Q: The target is a bacterial DinB family protein with this sequence: MSIAACRNTLDTLGKFFNRSLEAFDESDSGFAPFPGMFSVAQQVAHSAQTIDWFLVGAFDPKGMKEDWEDQELKVRAVTSLAKAKAWHDEAIQRVQEKLSNTSEADWMAPIAEKSIMGGAPRASIFETILDHAAHHRGSLAVYARCAGKTPVMPYM

The starting design is a 68-residue minibinder: SFYELFLFMRQKYEQLYYNVDPKDAKDVFELSQSLEGTTFKFVLKGNEEEAKKDIEKAKKILKKFFKI

Predicted starting complex, target first:
Amino acid sequence: MSIAACRNTLDTLGKFFNRSLEAFDESDSGFAPFPGMFSVAQQVAHSAQTIDWFLVGAFDPKGMKEDWEDQELKVRAVTSLAKAKAWHDEAIQRVQEKLSNTSEADWMAPIAEKSIMGGAPRASIFETILDHAAHHRGSLAVYARCAGKTPVMPYM
Amino acid sequence: SFYELFLFMRQKYEQLYYNVDPKDAKDVFELSQSLEGTTFKFVLKGNEEEAKKDIEKAKKILKKFFKI
């Protein structure tokens, strides 16, 4: 995938994700369909955190961090949909900034060998970031239905 | 193949989520979680064996909604 295509993919991801959030307002921040599930705000925060996780891990000489419990605690501390949305926007922007500041050769260099995705080109994270965001957009559509709202189709 | 089954099940999940009845939402969330687990283990970690439990759970849930 070319640098220009990656940039367009990230722009589209941001637009589609933000369109699906239009089904919710700030009063929905704490809504969880069932006990134990992430709230709306926490689902958005999880999506944002995962973008950062891919980006940081792809360039870290130790690779992707497997601190799952600490990651969950950080997500569960999120209470505001607006703040979670801001985090998501900022995570996308951090990837865009890295695209602007990093050579194609460095993007094609391997992720740390012993890491999750070890040995794959760092650029492999773009497809996984896109896939993960789309997956959670689908989850948020179900959240909207559970809250008595109509999910927003990101393309229409 | 395992990969073809996974892609098929992802496609079926996508057909569900914009139109799911709230009474079925718990099953669809479990399906979402099982497919995310499959992605993590199979795609990110490269370990098809580790992903088998997740994909079988996803298949059982999908059979409630589709003839597969």

Where do they meet?

A: The binder uses two helices and the loop between them. They lie against a target helix carrying Asp131, His132, His135, His136 and Val142, and reach nonpolar target patches around Phe34 and Met117. Every structure and outcome here is computed, with nothing measured in an assay.

Q: Were the binder to carry Asn19Ile/Glu36Gln, how would it fare against its parent, the best design so far?

A: It is predicted to fare far worse. Glu36, in the binder's second helix, hydrogen-bonds to target His132 and His136, whereas Gln36 only rests against His135. Binder loop residue Asn19 grazes target Arg145, and Ile19 makes no lasting contact. Losing the carboxylate beside the histidines is a plausible cause, though the two replacements cannot be separated.

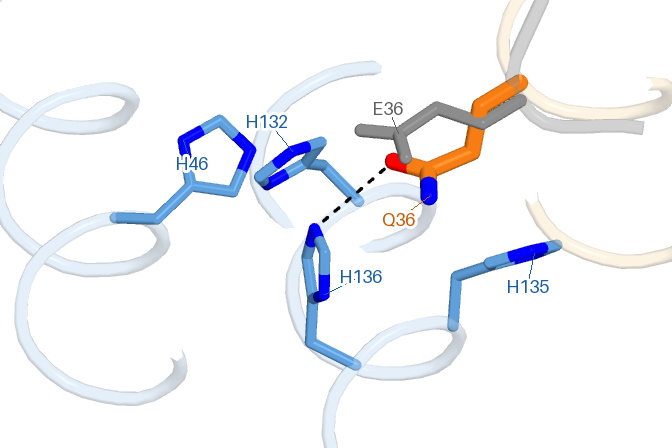
Glu36Gln is shown with the old side chain gray, the new one orange, and target His46, His132, His135 and His136 blue. In every panel, a dashed line is a polar contact in that particular model; the text follows the consensus of the predictions, so the two can differ.

Q: Could Leu44Phe give the binder a tighter hold?

A: No, the predicted hold is far looser. Leu44, in the second helix, nestles against target Phe54, Met117 and Thr128, and its backbone hydrogen-bonds to that of Met117. The mutant cannot be placed reliably on the target, so it is only an inference that the ring is too bulky.

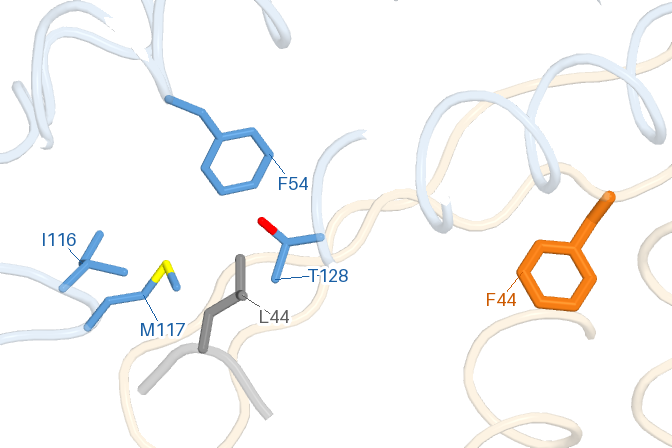
Leu44Phe is overlaid on the parent's pose beside target Phe54, Ile116, Met117 and Thr128.

Q: Is the Phe40Leu mutant worse at binding than the parent?

A: Yes, it is predicted to be worse. Both side chains reach from the second helix to target Trp68 and Ile116, but the aromatic ring probably offers tryptophan a broader surface. New hydrogen bonds elsewhere, including binder Ser32 to target Ser139 and binder Glu36 to target His46, do not make up the difference.

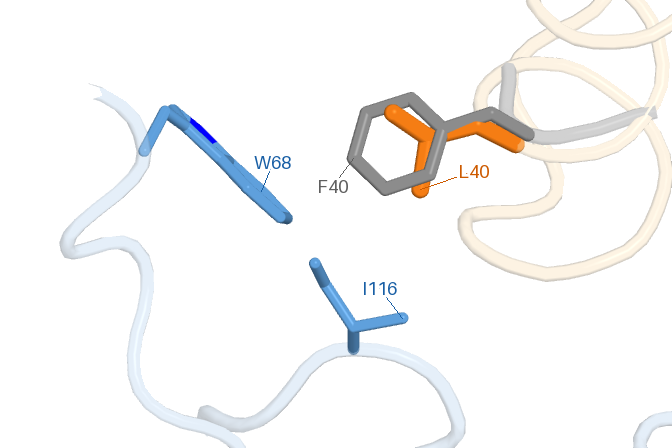
Phe40Leu is shown with target Trp68 and Ile116.

Q: True or false: relative to the parent, Phe29Leu would favor binding.

A: True, according to the prediction, and this mutant becomes the parent. Phe29, in the second helix, occupies a pocket formed by target Pro33, Phe34, Met37, Val142, Tyr143 and Cys146. Leucine trades Cys146 for Ser139 and keeps the rest. Binder Lys45 now meets target Ile116, and binder Ser32 and Glu36 gain the same hydrogen bonds as in the previous mutant. The smaller side chain may let the helix settle more comfortably.

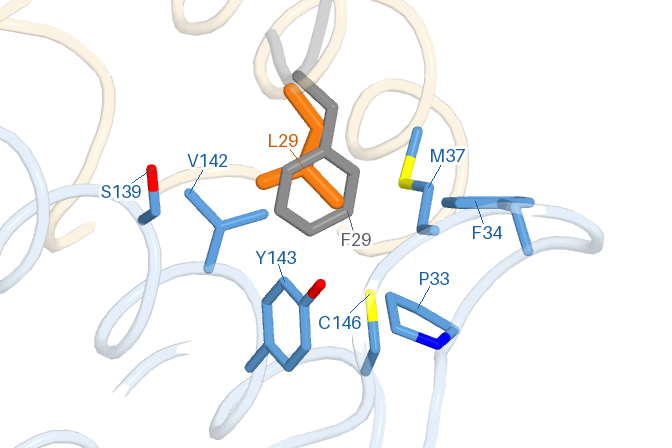
Phe29Leu is shown among target Pro33, Phe34, Met37, Ser139, Val142, Tyr143 and Cys146.

Q: How does predicted affinity change with Arg10Asn?

A: Predicted affinity falls sharply. Arg10, in the binder's first helix, forms a salt bridge with target Asp131, while the short, neutral asparagine finds no stable partner. Binder Tyr13 also shifts from target His135 and Ser139 toward Ala134 and Gly138, suggesting that the charge pair helps position this helix.

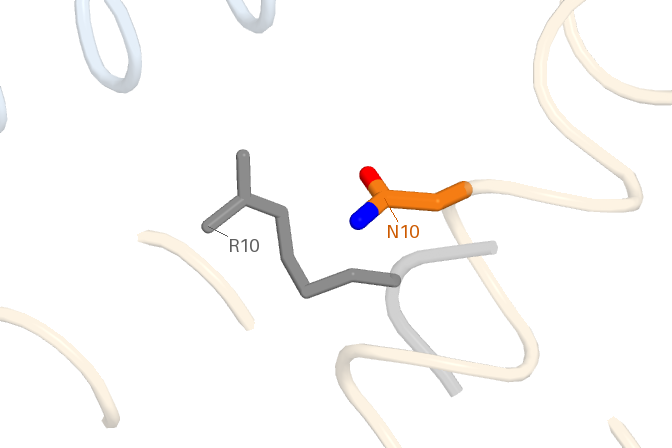
Arg10Asn is shown with the parent overlaid on the mutant's pose.

Q: How does binding shift, if at all, with Arg10His/Leu44Ser?

A: It shifts far downward in the prediction. No dependable pose emerges, so the new contacts are unknown. Histidine is shorter than arginine and mostly uncharged, which may cost the salt bridge to target Asp131. Serine offers little nonpolar surface to target Phe54 and Met117. Either replacement, or both, could be responsible.

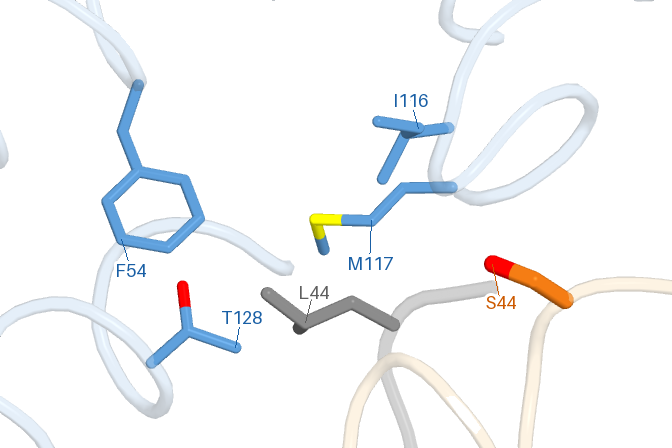
Leu44Ser is overlaid on the parent's pose beside target Phe54, Ile116, Met117 and Thr128.

Q: How would a binder carrying Lys26Ala fare?

A: It is expected to bind worse than the parent. This second-helix position touches target Phe34 with either side chain, so the contacts do not explain the loss. Possibly lysine's long hydrocarbon stem covers more of the ring than a methyl group can.

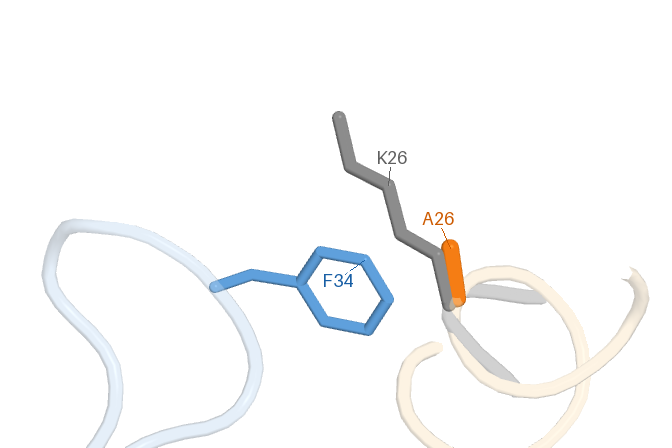
Lys26Ala is shown with target Phe34.

Q: Could Ala25Gly tighten the hold?

A: No, the modelled hold is much looser. Ala25, also in the second helix, lies against target Phe34, and the mutant's placement is uncertain. Glycine removes the contacting methyl group and tends to destabilize helices, and either effect might matter here.

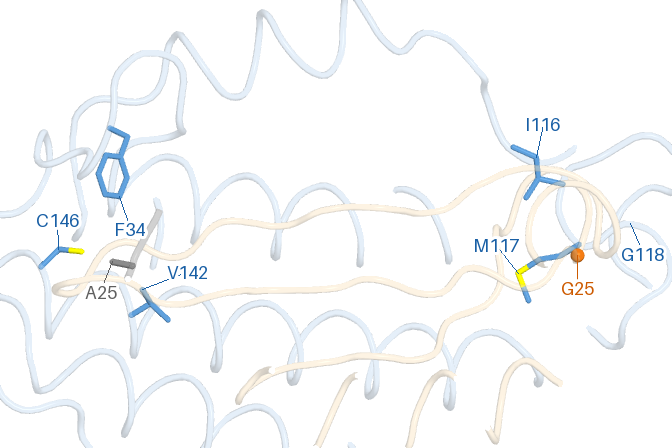
Ala25Gly is overlaid on the parent's pose, with target residues including Phe34, Val142 and Cys146.

Q: Is Arg10Tyr worse at binding than the parent?

A: Yes, its computed binding is worse. Tyrosine still reaches target Asp131, but a hydrogen bond takes the place of the salt bridge. Binder Tyr13 moves from target His135 toward Ala134 and Arg137, and binder Tyr18 loses its backbone hydrogen bond to target Arg145. Keeping some link to the aspartate may explain why the loss is smaller than with asparagine.

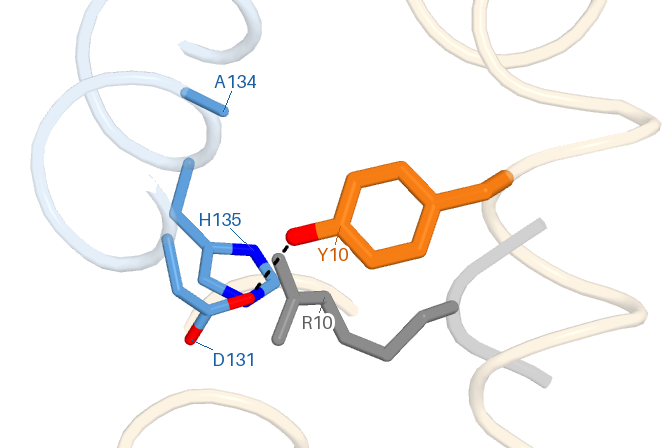
Arg10Tyr is shown near target Asp131, Ala134 and His135, with the parent overlaid on the mutant's pose.

Q: True or false: Leu29Ile would favor binding.

A: False; it is predicted to disfavor binding strongly. Isoleucine keeps target Pro33, Met37, Val142 and Tyr143 but loses Phe34 and Ser139. The two side chains are the same size, which points to shape: isoleucine branches nearer the backbone and seems unable to fill the pocket in the same way.

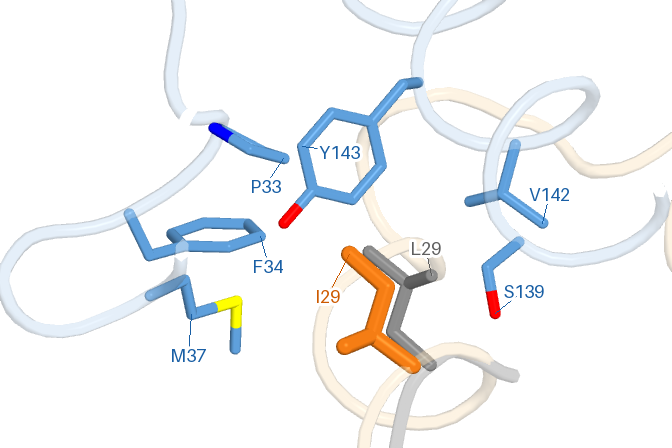
Leu29Ile is shown among target Pro33, Phe34, Met37, Ser139, Val142 and Tyr143.

Q: What happens to predicted affinity with Tyr17Phe/Leu44Ile?

A: Predicted affinity drops steeply. In the first helix, Phe17 lies over target Gly138 as tyrosine does. Ile44 retains leucine's nonpolar contacts but lacks the backbone hydrogen bond to target Met117. Binder Tyr13 also loses its bond to the backbone of target Ser139, and binder Tyr18 leaves target Pro151. The losses are scattered, and neither replacement can be singled out.

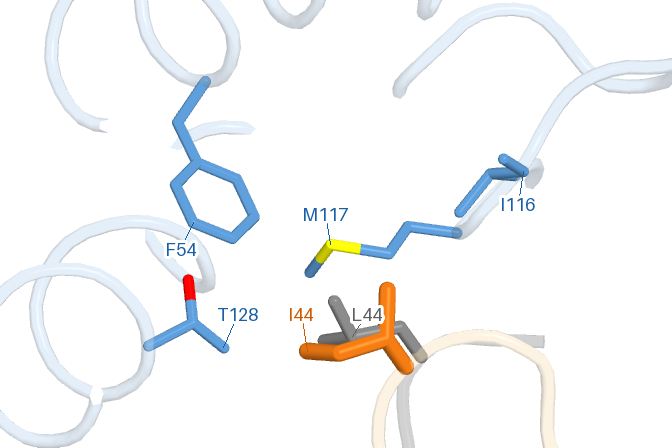
Leu44Ile is shown with target Phe54, Ile116, Met117 and Thr128.

Q: Which way, if any, does binding shift with Leu29Gln/Glu36Phe?

A: Predicted binding shifts a long way down. Without a trustworthy pose, the explanation rests on chemistry. Glutamine would put a polar amide into the largely nonpolar pocket that binder Leu29 fills. Phenylalanine cannot supply the hydrogen bonds that binder Glu36 makes to target His46, His132 and His136. Both could contribute.

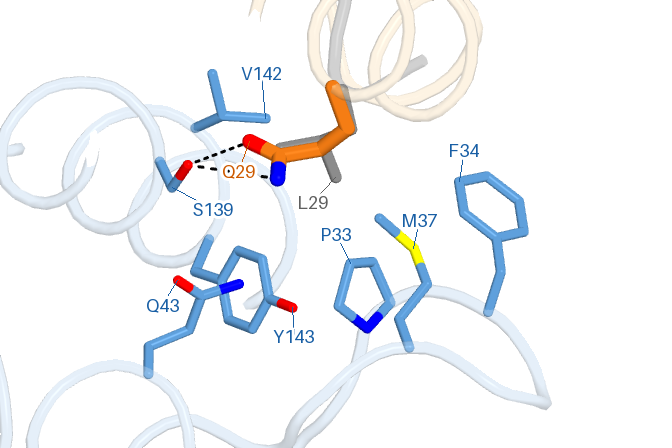
Leu29Gln is shown with target residues including Phe34, Met37, Gln43, Val142 and Tyr143.

Q: Were the binder to carry Arg10Leu/Tyr17Met, how would it compare?

A: It is expected to bind far worse than the parent. Leu10 gives up the salt bridge to target Asp131 and gains no consistent contact. Met17 still covers target Gly138, though binder Tyr18 loses target Pro151. The missing charge fits the earlier results at position 10, but methionine may add a cost of its own.

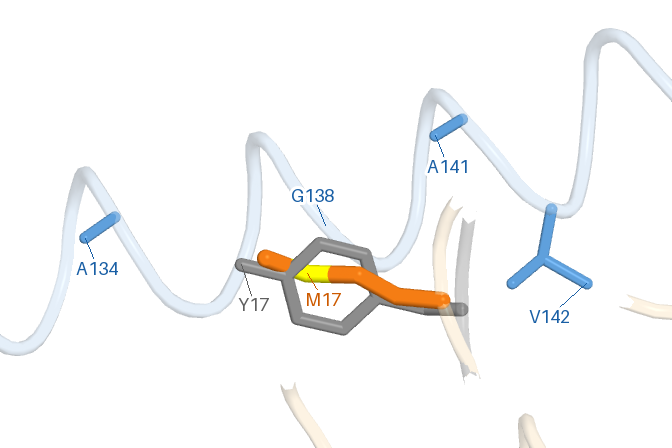
Tyr17Met is shown with target Ala134, Gly138, Ala141 and Val142.

Q: Could Leu29Val give a firmer grip?

A: No, the predicted grip is far weaker. The mutant has no reliable bound arrangement to inspect. Valine branches near the backbone like isoleucine and is shorter still, so it probably cannot span the pocket between target Phe34 and Ser139 as leucine does.

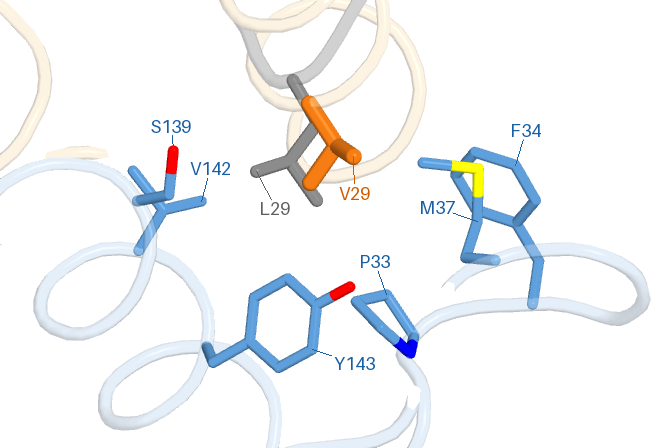
Leu29Val is shown among target Pro33, Phe34, Met37, Ser139, Val142 and Tyr143.

Q: Is Leu44Phe worse than the parent when both carry Leu29?

A: Yes, it is again predicted to be far worse. This time there is a pose to examine. The ring touches target Phe54, Met117 and Thr128 and adds Ile116, but the backbone hydrogen bond to Met117 disappears, as it does with binder Ile44. Leucine's shape may be what lets the two backbones meet.

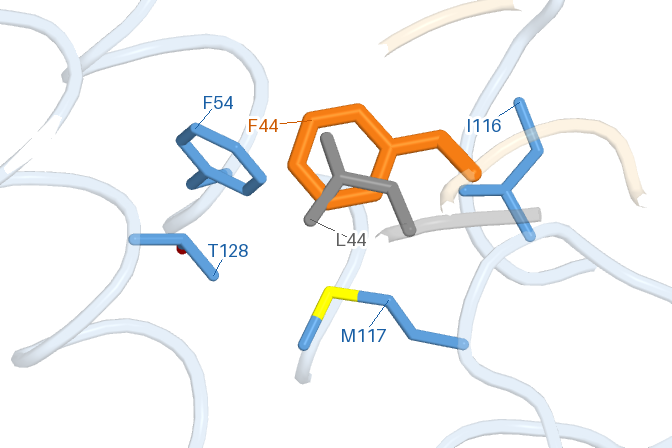
Leu44Phe is shown with target Phe54, Ile116, Met117 and Thr128.

Q: True or false: Arg10Lys/Tyr13Phe would favor binding.

A: True, predicted binding improves, and both replacements are kept. Lys10 preserves the salt bridge to target Asp131 and adds a hydrogen bond to target His135. One turn along the first helix, Phe13 still rests on that histidine but gives up tyrosine's hydrogen bonds to the target backbone at His135 and Ser139. The hydroxyl therefore seems dispensable alongside lysine, although the gain cannot be assigned to either replacement alone.

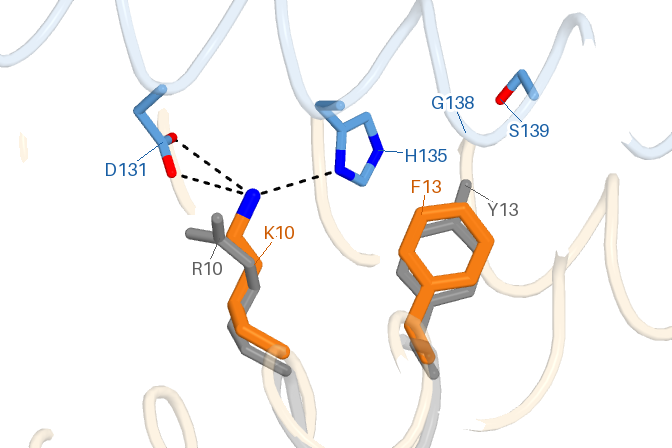
Arg10Lys/Tyr13Phe is shown with target Asp131, His135, Gly138 and Ser139.

Q: Which design is best overall?

A: The Arg10Lys/Tyr13Phe/Phe29Leu mutant, which has a confidently modelled interface and is predicted to bind better than the start. Its sequence is: SFYELFLFMKQKFEQLYYNVDPKDAKDVLELSQSLEGTTFKFVLKGNEEEAKKDIEKAKKILKKFFKI

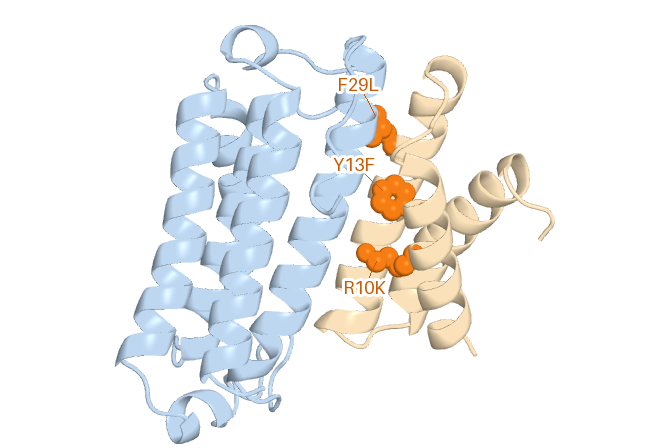
The final complex shows the target pale blue and the binder pale orange, with binder Lys10, Phe13 and Leu29 as orange spheres.

Q: What does this target want from a binder?

A: The predictions favor two polar anchors. One is a long, positively charged side chain at binder position 10, facing target Asp131. The other is Glu36, facing target His46, His132 and His136, although its evidence comes only from double mutants.

Around these, they favor closely fitted nonpolar groups: Leu29 in the pocket by target Met37 and Val142, Phe40 against target Trp68, and Leu44 with its backbone bonded to target Met117. Binder Ala25 and Lys26 cover target Phe34. The best model also has an aromatic ring at position 13 on target His135, Tyr17 over target Gly138, and Tyr18 against target Pro151, Met153 and Pro154, though no mutant isolates their contributions.

The predictions argue against neutralizing binder position 10, shrinking positions 25, 26 or 40, putting isoleucine or valine at 29, or putting phenylalanine at 44. At these last two sites, shape appears to matter as well as nonpolar character.